# A nanobody against an HTH domain-containing protein

An isoleucine on a loop, beside a leucine from a nearby helix, gives this site on the HTH domain-containing protein a hydrophobic center with a polar rim. Every structure and binding effect described here is computed; none has been measured.

Target sequence: MKTQNDLLGVLSRHIGRERAAGAAALARELGIDTRQLRKLVSELRLEGIAVCAHPRDGYYIAETVEELEETCQFLHARSMHALTLESRLRKIPLSDLIGQLHLRT

Starting nanobody: QWQLVESGGGLVQAGGSLRLSCTASGFTFSNYLNGWYRQTAGNEREWVAFIWPRGSTDYADSVKGRFTISRDNAKNTVYLQMNSLKPEDTAVYYCATFVDTPTRVGVYWGQGTPVTVSS

Computed backbone of the complex, before any changes:
């Protein structure tokens, strides 16, 4: 069974955006599907490893703060979109929903 | 400045043992994922062992049961104990640290310590 450490071993050859590896290529090298690959990427990110993604170029480990910031901005936008959808379904303003999250944390 | 310095490599006969050391300066090892990699001529670096900030360890299949990674936080040093060495373990061994802070990002490498295992 392939783990996040196997993915990190492969990604150590892909440092910086110019050396990014496509998701299909990484999944094929590891013998897993792309769903499992995304799970392993998430696990590495939760452990604080700077795994970046670019829609055109694939996955890589950041070598600059700018590369990491780009990935974080992408993740932020996706999170805000999800919160916007939740606020619409609950029929409350997004600002109120965000306020409720701050009180819980 | 952040530095990693490896030591402990050398020539050893098959079946023997070596202990590699990697000492960090400028930062605290235990805050980050640390690992050992190795590289033979003409090939890409391959991972050998990782030790995570919380202390859990992981190994490549080719070294499980023979190699042990450990960390001494007081000395800011990571070790690789290599037992039952085989000629296939011959490589330059590199220590690595995976850094993600607001001001520093990347993979920091030592200069490497060569290990030769003779048959």
């Amino acid at each position: 069974m392939k783990t996040q450490n196997d993915l990190l071993g492969v990604l150590s050859r892909h440092i910086g955006r110019e050396r990014a590896a496509g998701a299909a290529a990484l999944a094929r090298e590891l013998g897993i599907d792309t769903r499992q690959l995304r799970k392993l990427v998430s696990e590495l990110r939760l452990e604080g490893i700077a795994v970046c993604a670019h829609p055109r170029d694939g996955y890589y480990i950041a070598e600059t703060v700018e590369e990491l910031e780009e990935t974080c901005q992408f993740l932020h936008a996706r999170s805000m979109h999800a919160l916007t959808l939740e606020s619409r379904l609950r029929k409350i303003p997004l600002s109120d929903l965000i306020g409720q999250l701050h009180l819980r944390t | 400045q952040w530095q990693l310095v490896e030591s402990g490599g050398g020539l050893v006969q098959a079946g023997g043992s070596l202990r590699l050391s990697c000492t960090a300066s400028g930062f605290t090892f235990s805050n980050y994922l640390n690992g050992w990699y190795r590289q033979t001529a003409g090939n890409e670096r391959e991972w050998v062992a990782f030790i995570w900030p919380r202390g859990s360890t992981d190994y490549a299949d080719s070294v499980k049961g023979r190699f042990t990674i450990s960390r001494d936080n007081a000395k800011n040093t990571v070790y690789l104990q290599m037992n039952s060495l085989k000629p296939e373990d011959t490589a330059v061994y590199y220590c690595a640290t995976f850094v993600d802070t607001p001001t520093r990002v990347g993979v920091y490498w030592g200069q490497g310590t060569p290990v030769t295992v003779s048959s």

Numbering runs sequentially along each chain, without an antibody scheme. That isoleucine is target I49, initially covered by binder L33 in CDR1, W52 in CDR2 and F98 in CDR3. CDR2 and the framework meet the target helix carrying N5, L8 and R13, while CDR3 reaches the stretch from I61 to L68. Each round is compared with the reference, meaning the best design so far.

## CDR2 and CDR3 around the hydrophobic center

In round 1, introducing F50→R into CDR2 sharply decreases predicted affinity. Binder F50 rests against target N5 and L8, and the arginine variant has no reliable bound structure. A long, charged side chain is probably hard to accommodate beside that leucine.

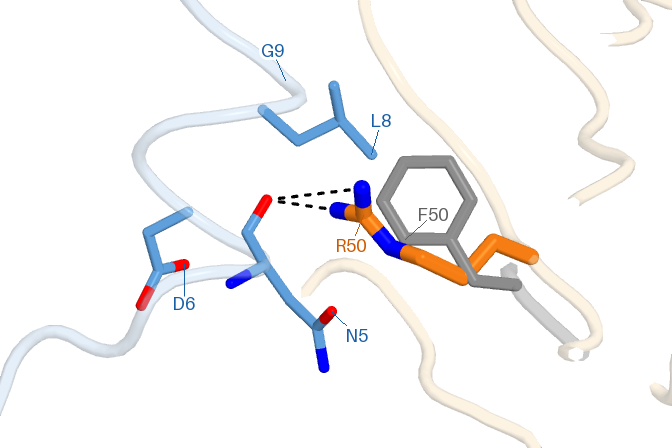
F50→R, with the old side chain gray, the new one orange, and target N5, D6, L8 and G9 blue. Dashes in these pictures mark polar contacts in a single prediction; the text counts only contacts that most of the models share.

With F50→I + F98→Y + V105→K, the round 2 binder is expected to fall far short of the reference. Binder F50 and F98 share target L8, while V105 in CDR3 sits against target A62, T64, V65 and L68. The variant cannot be placed with confidence. Lysine on that largely nonpolar patch is a plausible problem, but its effect is not isolated.

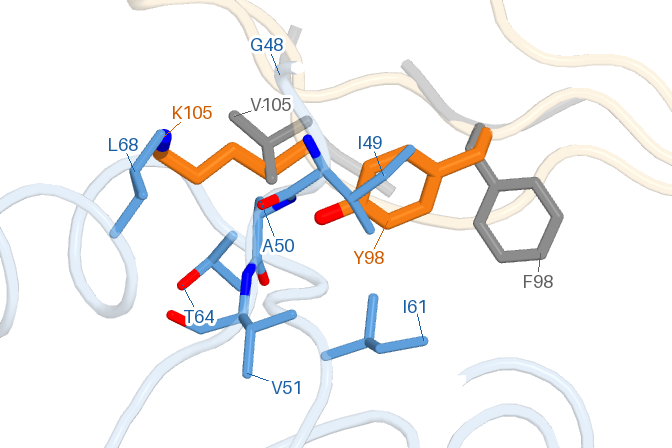
F98→Y and V105→K overlaid on the reference pose, with target I49, A50, I61, T64 and L68.

In round 3, F50→N makes little difference to predicted binding, and the starting design remains the reference. Asparagine trades the ring's packing on target N5 and L8 for a hydrogen bond to N5, while binder V107 takes over from F98 against target I61. The polar contact may roughly repay the lost packing.

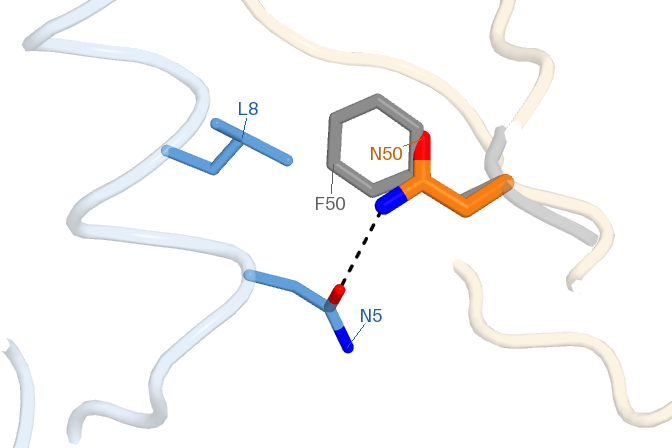
F50→N beside target N5 and L8.

Round 4's W52→H + D100→I + G106→H is modelled as a strongly affinity-reducing change. In the reference, binder W52 covers target Q4, E47 and I49, binder D100 meets target A50, and binder G106 grazes target A62 and E63. No dependable complex emerges. Shrinking the tryptophan could uncover I49, though either CDR3 replacement could also be responsible.

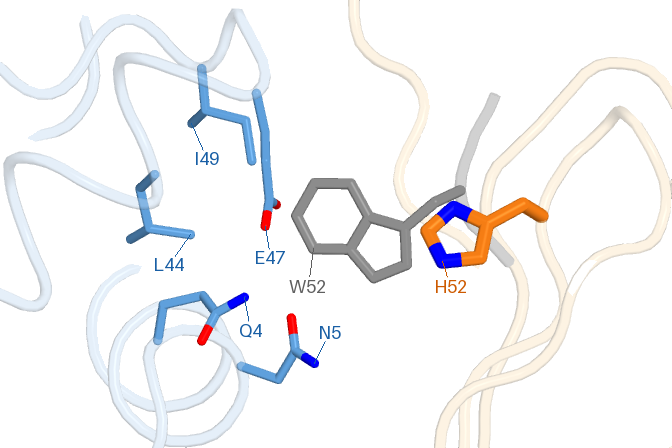
W52→H among target Q4, N5, L44, E47 and I49.

Introducing F98→Y alone in round 5 increases predicted affinity, and this variant becomes the reference. The tyrosine keeps an aromatic ring on target L8 and I49 but leaves I61. Elsewhere, framework W47 gains a hydrogen bond to target D6, and binder D100 eases off target A50. The benefit may come from a small resettling of the interface, since no bond to the added hydroxyl appears.

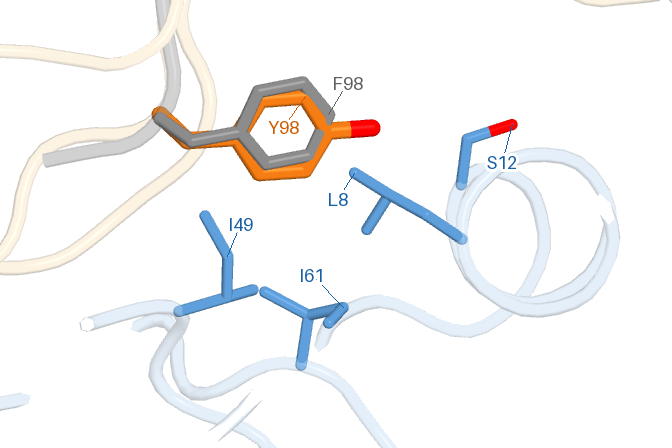
F98→Y with target L8, S12, I49 and I61.

Carrying D58→N + Y98→F + V105→T, the round 6 binder is predicted to underperform the reference. Binder N58 preserves aspartate's hydrogen bond to target N5, whereas T105 holds target T64 and V65 but loses A62. Binder F98 regains target I61, and the bond from W47 to target D6 disappears. Undoing the previous gain and making position 105 more polar could both contribute.

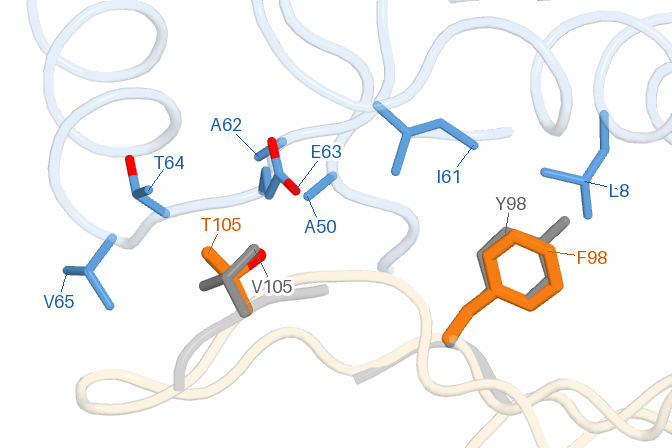
V105→T and Y98→F with target L8, I61, A62, T64 and V65.

## CDR1 and the edges of the site

In round 7, Y32→F + R54→G greatly reduces predicted binding. Neither Y32 in CDR1 nor R54 in CDR2 holds a steady target contact in this reference, although R54 pairs with target E47 in the starting design. The variant has no trustworthy pose, and contacts do not explain the loss. Glycine might make CDR2 too flexible.

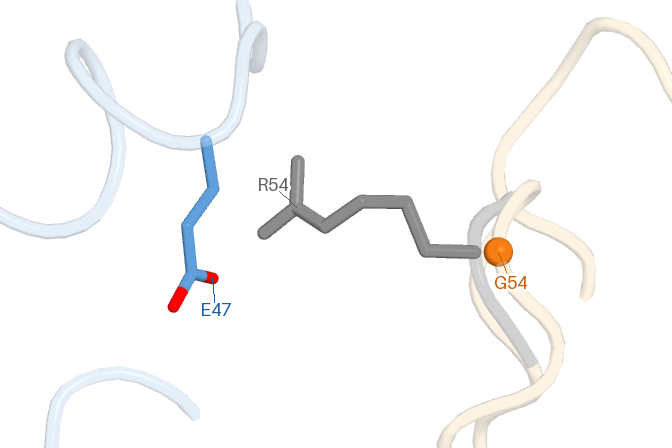
R54→G near target E47.

The round 8 combination, L33→Y + T103→M + G106→K, is computed to be strongly affinity-reducing. Binder L33 lies on target I49, while in CDR3, T103 only brushes target V65 and G106 skims target A62 and E63. Every replacement adds bulk, so crowding is a reasonable guess, but there is no reliable complex to check it against.

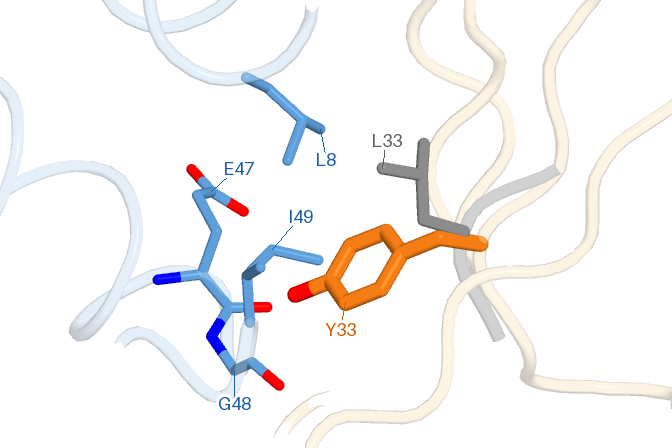
L33→Y overlaid on the reference pose, with target L8, E47, G48 and I49.

Introducing F29→L + Y32→F in round 9 raises predicted affinity, and both join Y98 in the reference. Neither CDR1 position has a lasting target contact before or after, so any explanation is indirect, perhaps a change in loop shape. The credit cannot be divided. Still, finding F32 in an improved design makes R54→G the likelier cause of the loss in round 7.

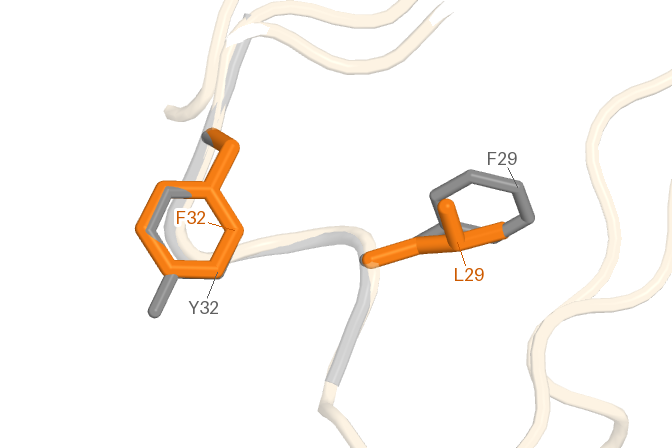
F29→L and Y32→F, with no target residue close enough to draw.

With V105→S, the round 10 binder is expected to bind far more weakly than the reference. Valine fits against target A62, T64 and V65, and the serine variant finds no convincing placement. This replacement isolates position 105, and suggests that a small polar side chain cannot supply the nonpolar surface this patch needs.

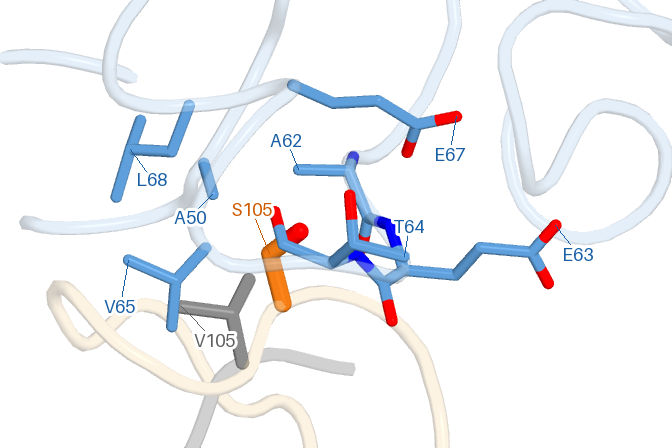
V105→S overlaid on the reference pose, with target A62, T64, V65 and L68.

In round 11, R54→Y + T103→N cuts predicted binding steeply. Binder R54 has no persistent partner in the reference, and T103 only grazes target V65. With the variant's pose uncertain, the contacts offer no explanation, and either replacement could be at fault.

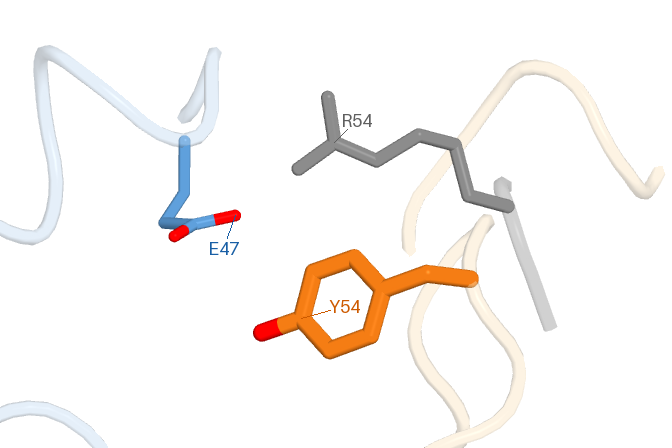
R54→Y near target E47.

## The target's N5 helix, I49 loop and V65 patch

Round 12's F50→Y + Y98→F + D100→N is an affinity-enhancing change in the prediction, and all three replacements enter the reference. Binder Y50 keeps the ring on target N5 and L8 and adds a hydrogen bond to the backbone of G9. Binder N100 bonds to the backbone of target G48, which aspartate only brushes. Unlike a carboxylate, its amide can donate a hydrogen bond, which may suit this loop.

Meanwhile, binder F98 recovers target I61, R54 regains its salt bridge to target E47, and W47 loses its bond to target D6. This round alone cannot apportion the gain, and it does not show that F98 is preferable to Y98.

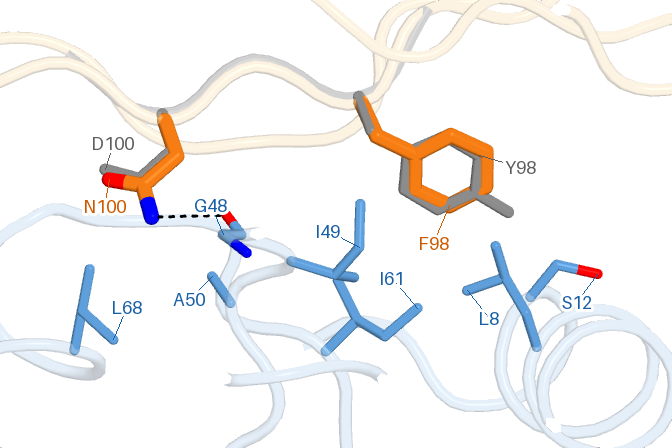
Y98→F and D100→N with target L8, G48, I49, A50 and I61.

Introducing R54→N in round 13 leaves predicted affinity about the same, so the reference keeps arginine. The salt bridge to target E47 goes, and asparagine makes no steady contact in its place. That ion pair therefore seems to contribute little, as is common when water competes for the charges.

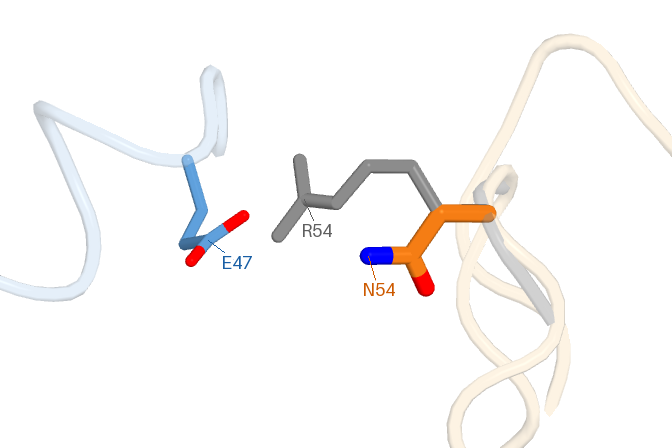
R54→N near target E47.

With D58→S + V105→W, the round 14 binder is predicted to trail the reference by a wide margin. Binder S58 retains the hydrogen bond to target N5, and W105 extends valine's footprint to target E63 and L68. Binder L33 gains target L8, but framework W109 loses target I15. The bulky indole may shift how the nanobody sits, although serine could share the blame. A broader footprint need not mean a better fit.

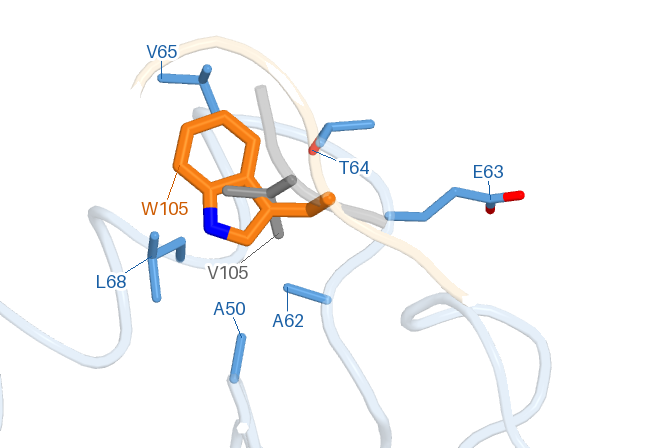
V105→W with target A50, A62, E63, T64, V65 and L68.

In round 15, L33→Y on its own reduces predicted binding. Where leucine touches only target I49, tyrosine also reaches L8 and E47 and hydrogen bonds to N5. Its neighbors give ground: binder W52 leaves target I49 and meets N5, R54 loses its salt bridge, and D58 no longer lies against target N5. The larger ring apparently disrupts CDR2 more than its own contacts repay.

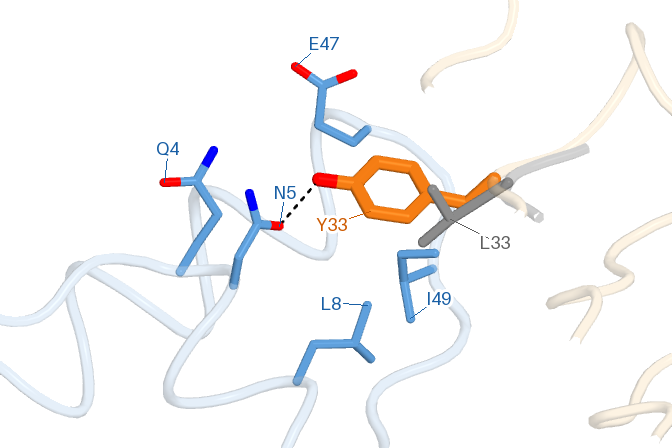
L33→Y among target Q4, N5, L8, E47 and I49.

Round 16's Y50→F is modelled as an affinity-reducing change. Phenylalanine still lies against target N5 and L8 and touches G9, but it cannot make the hydrogen bond to the G9 backbone. Since only the hydroxyl is removed, this supports that bond as a contributor to the gain in round 12.

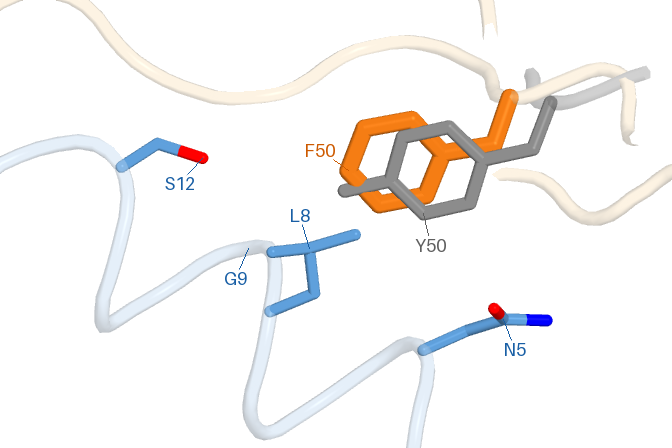
Y50→F with target N5, L8, G9 and S12.

## The interface as a whole

The best design is the one from round 12, which differs from the start by F29→L + Y32→F + F50→Y + D100→N. Its interface is confidently modelled, and it is predicted to bind far better than the starting nanobody.

Final sequence: QWQLVESGGGLVQAGGSLRLSCTASGFTLSNFLNGWYRQTAGNEREWVAYIWPRGSTDYADSVKGRFTISRDNAKNTVYLQMNSLKPEDTAVYYCATFVNTPTRVGVYWGQGTPVTVSS

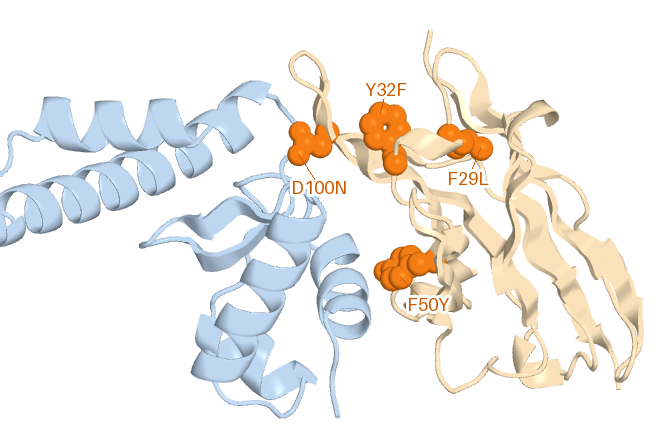
The whole final complex, with the target pale blue, the binder pale orange and the side chains that differ from the start as orange spheres.

The predictions favor a binder that covers target L8 and I49 with well-fitted hydrophobic side chains: leucine at 33, tryptophan at 52 (never varied alone), and phenylalanine or tyrosine at 98. They favor tyrosine at 50, which combines packing with a bond to the target backbone, and a compact valine at 105 against target A62, T64 and V65. Binder N100 and the L29 and F32 pair belong to improved designs, though their support comes only from combinations. Framework Y37, E44 and W47 line the target helix in both the starting and final designs and remain untested.

The clearest things to avoid in the binder are arginine at 50, serine at 105 and tyrosine at 33. Lysine, threonine and tryptophan at 105 also appear only in designs predicted to be weaker, as do glycine and tyrosine at 54, where asparagine is tolerated. Overall, the predictions favor keeping the nonpolar fit intact and adding hydrogen bonds to the target backbone without displacing neighboring side chains.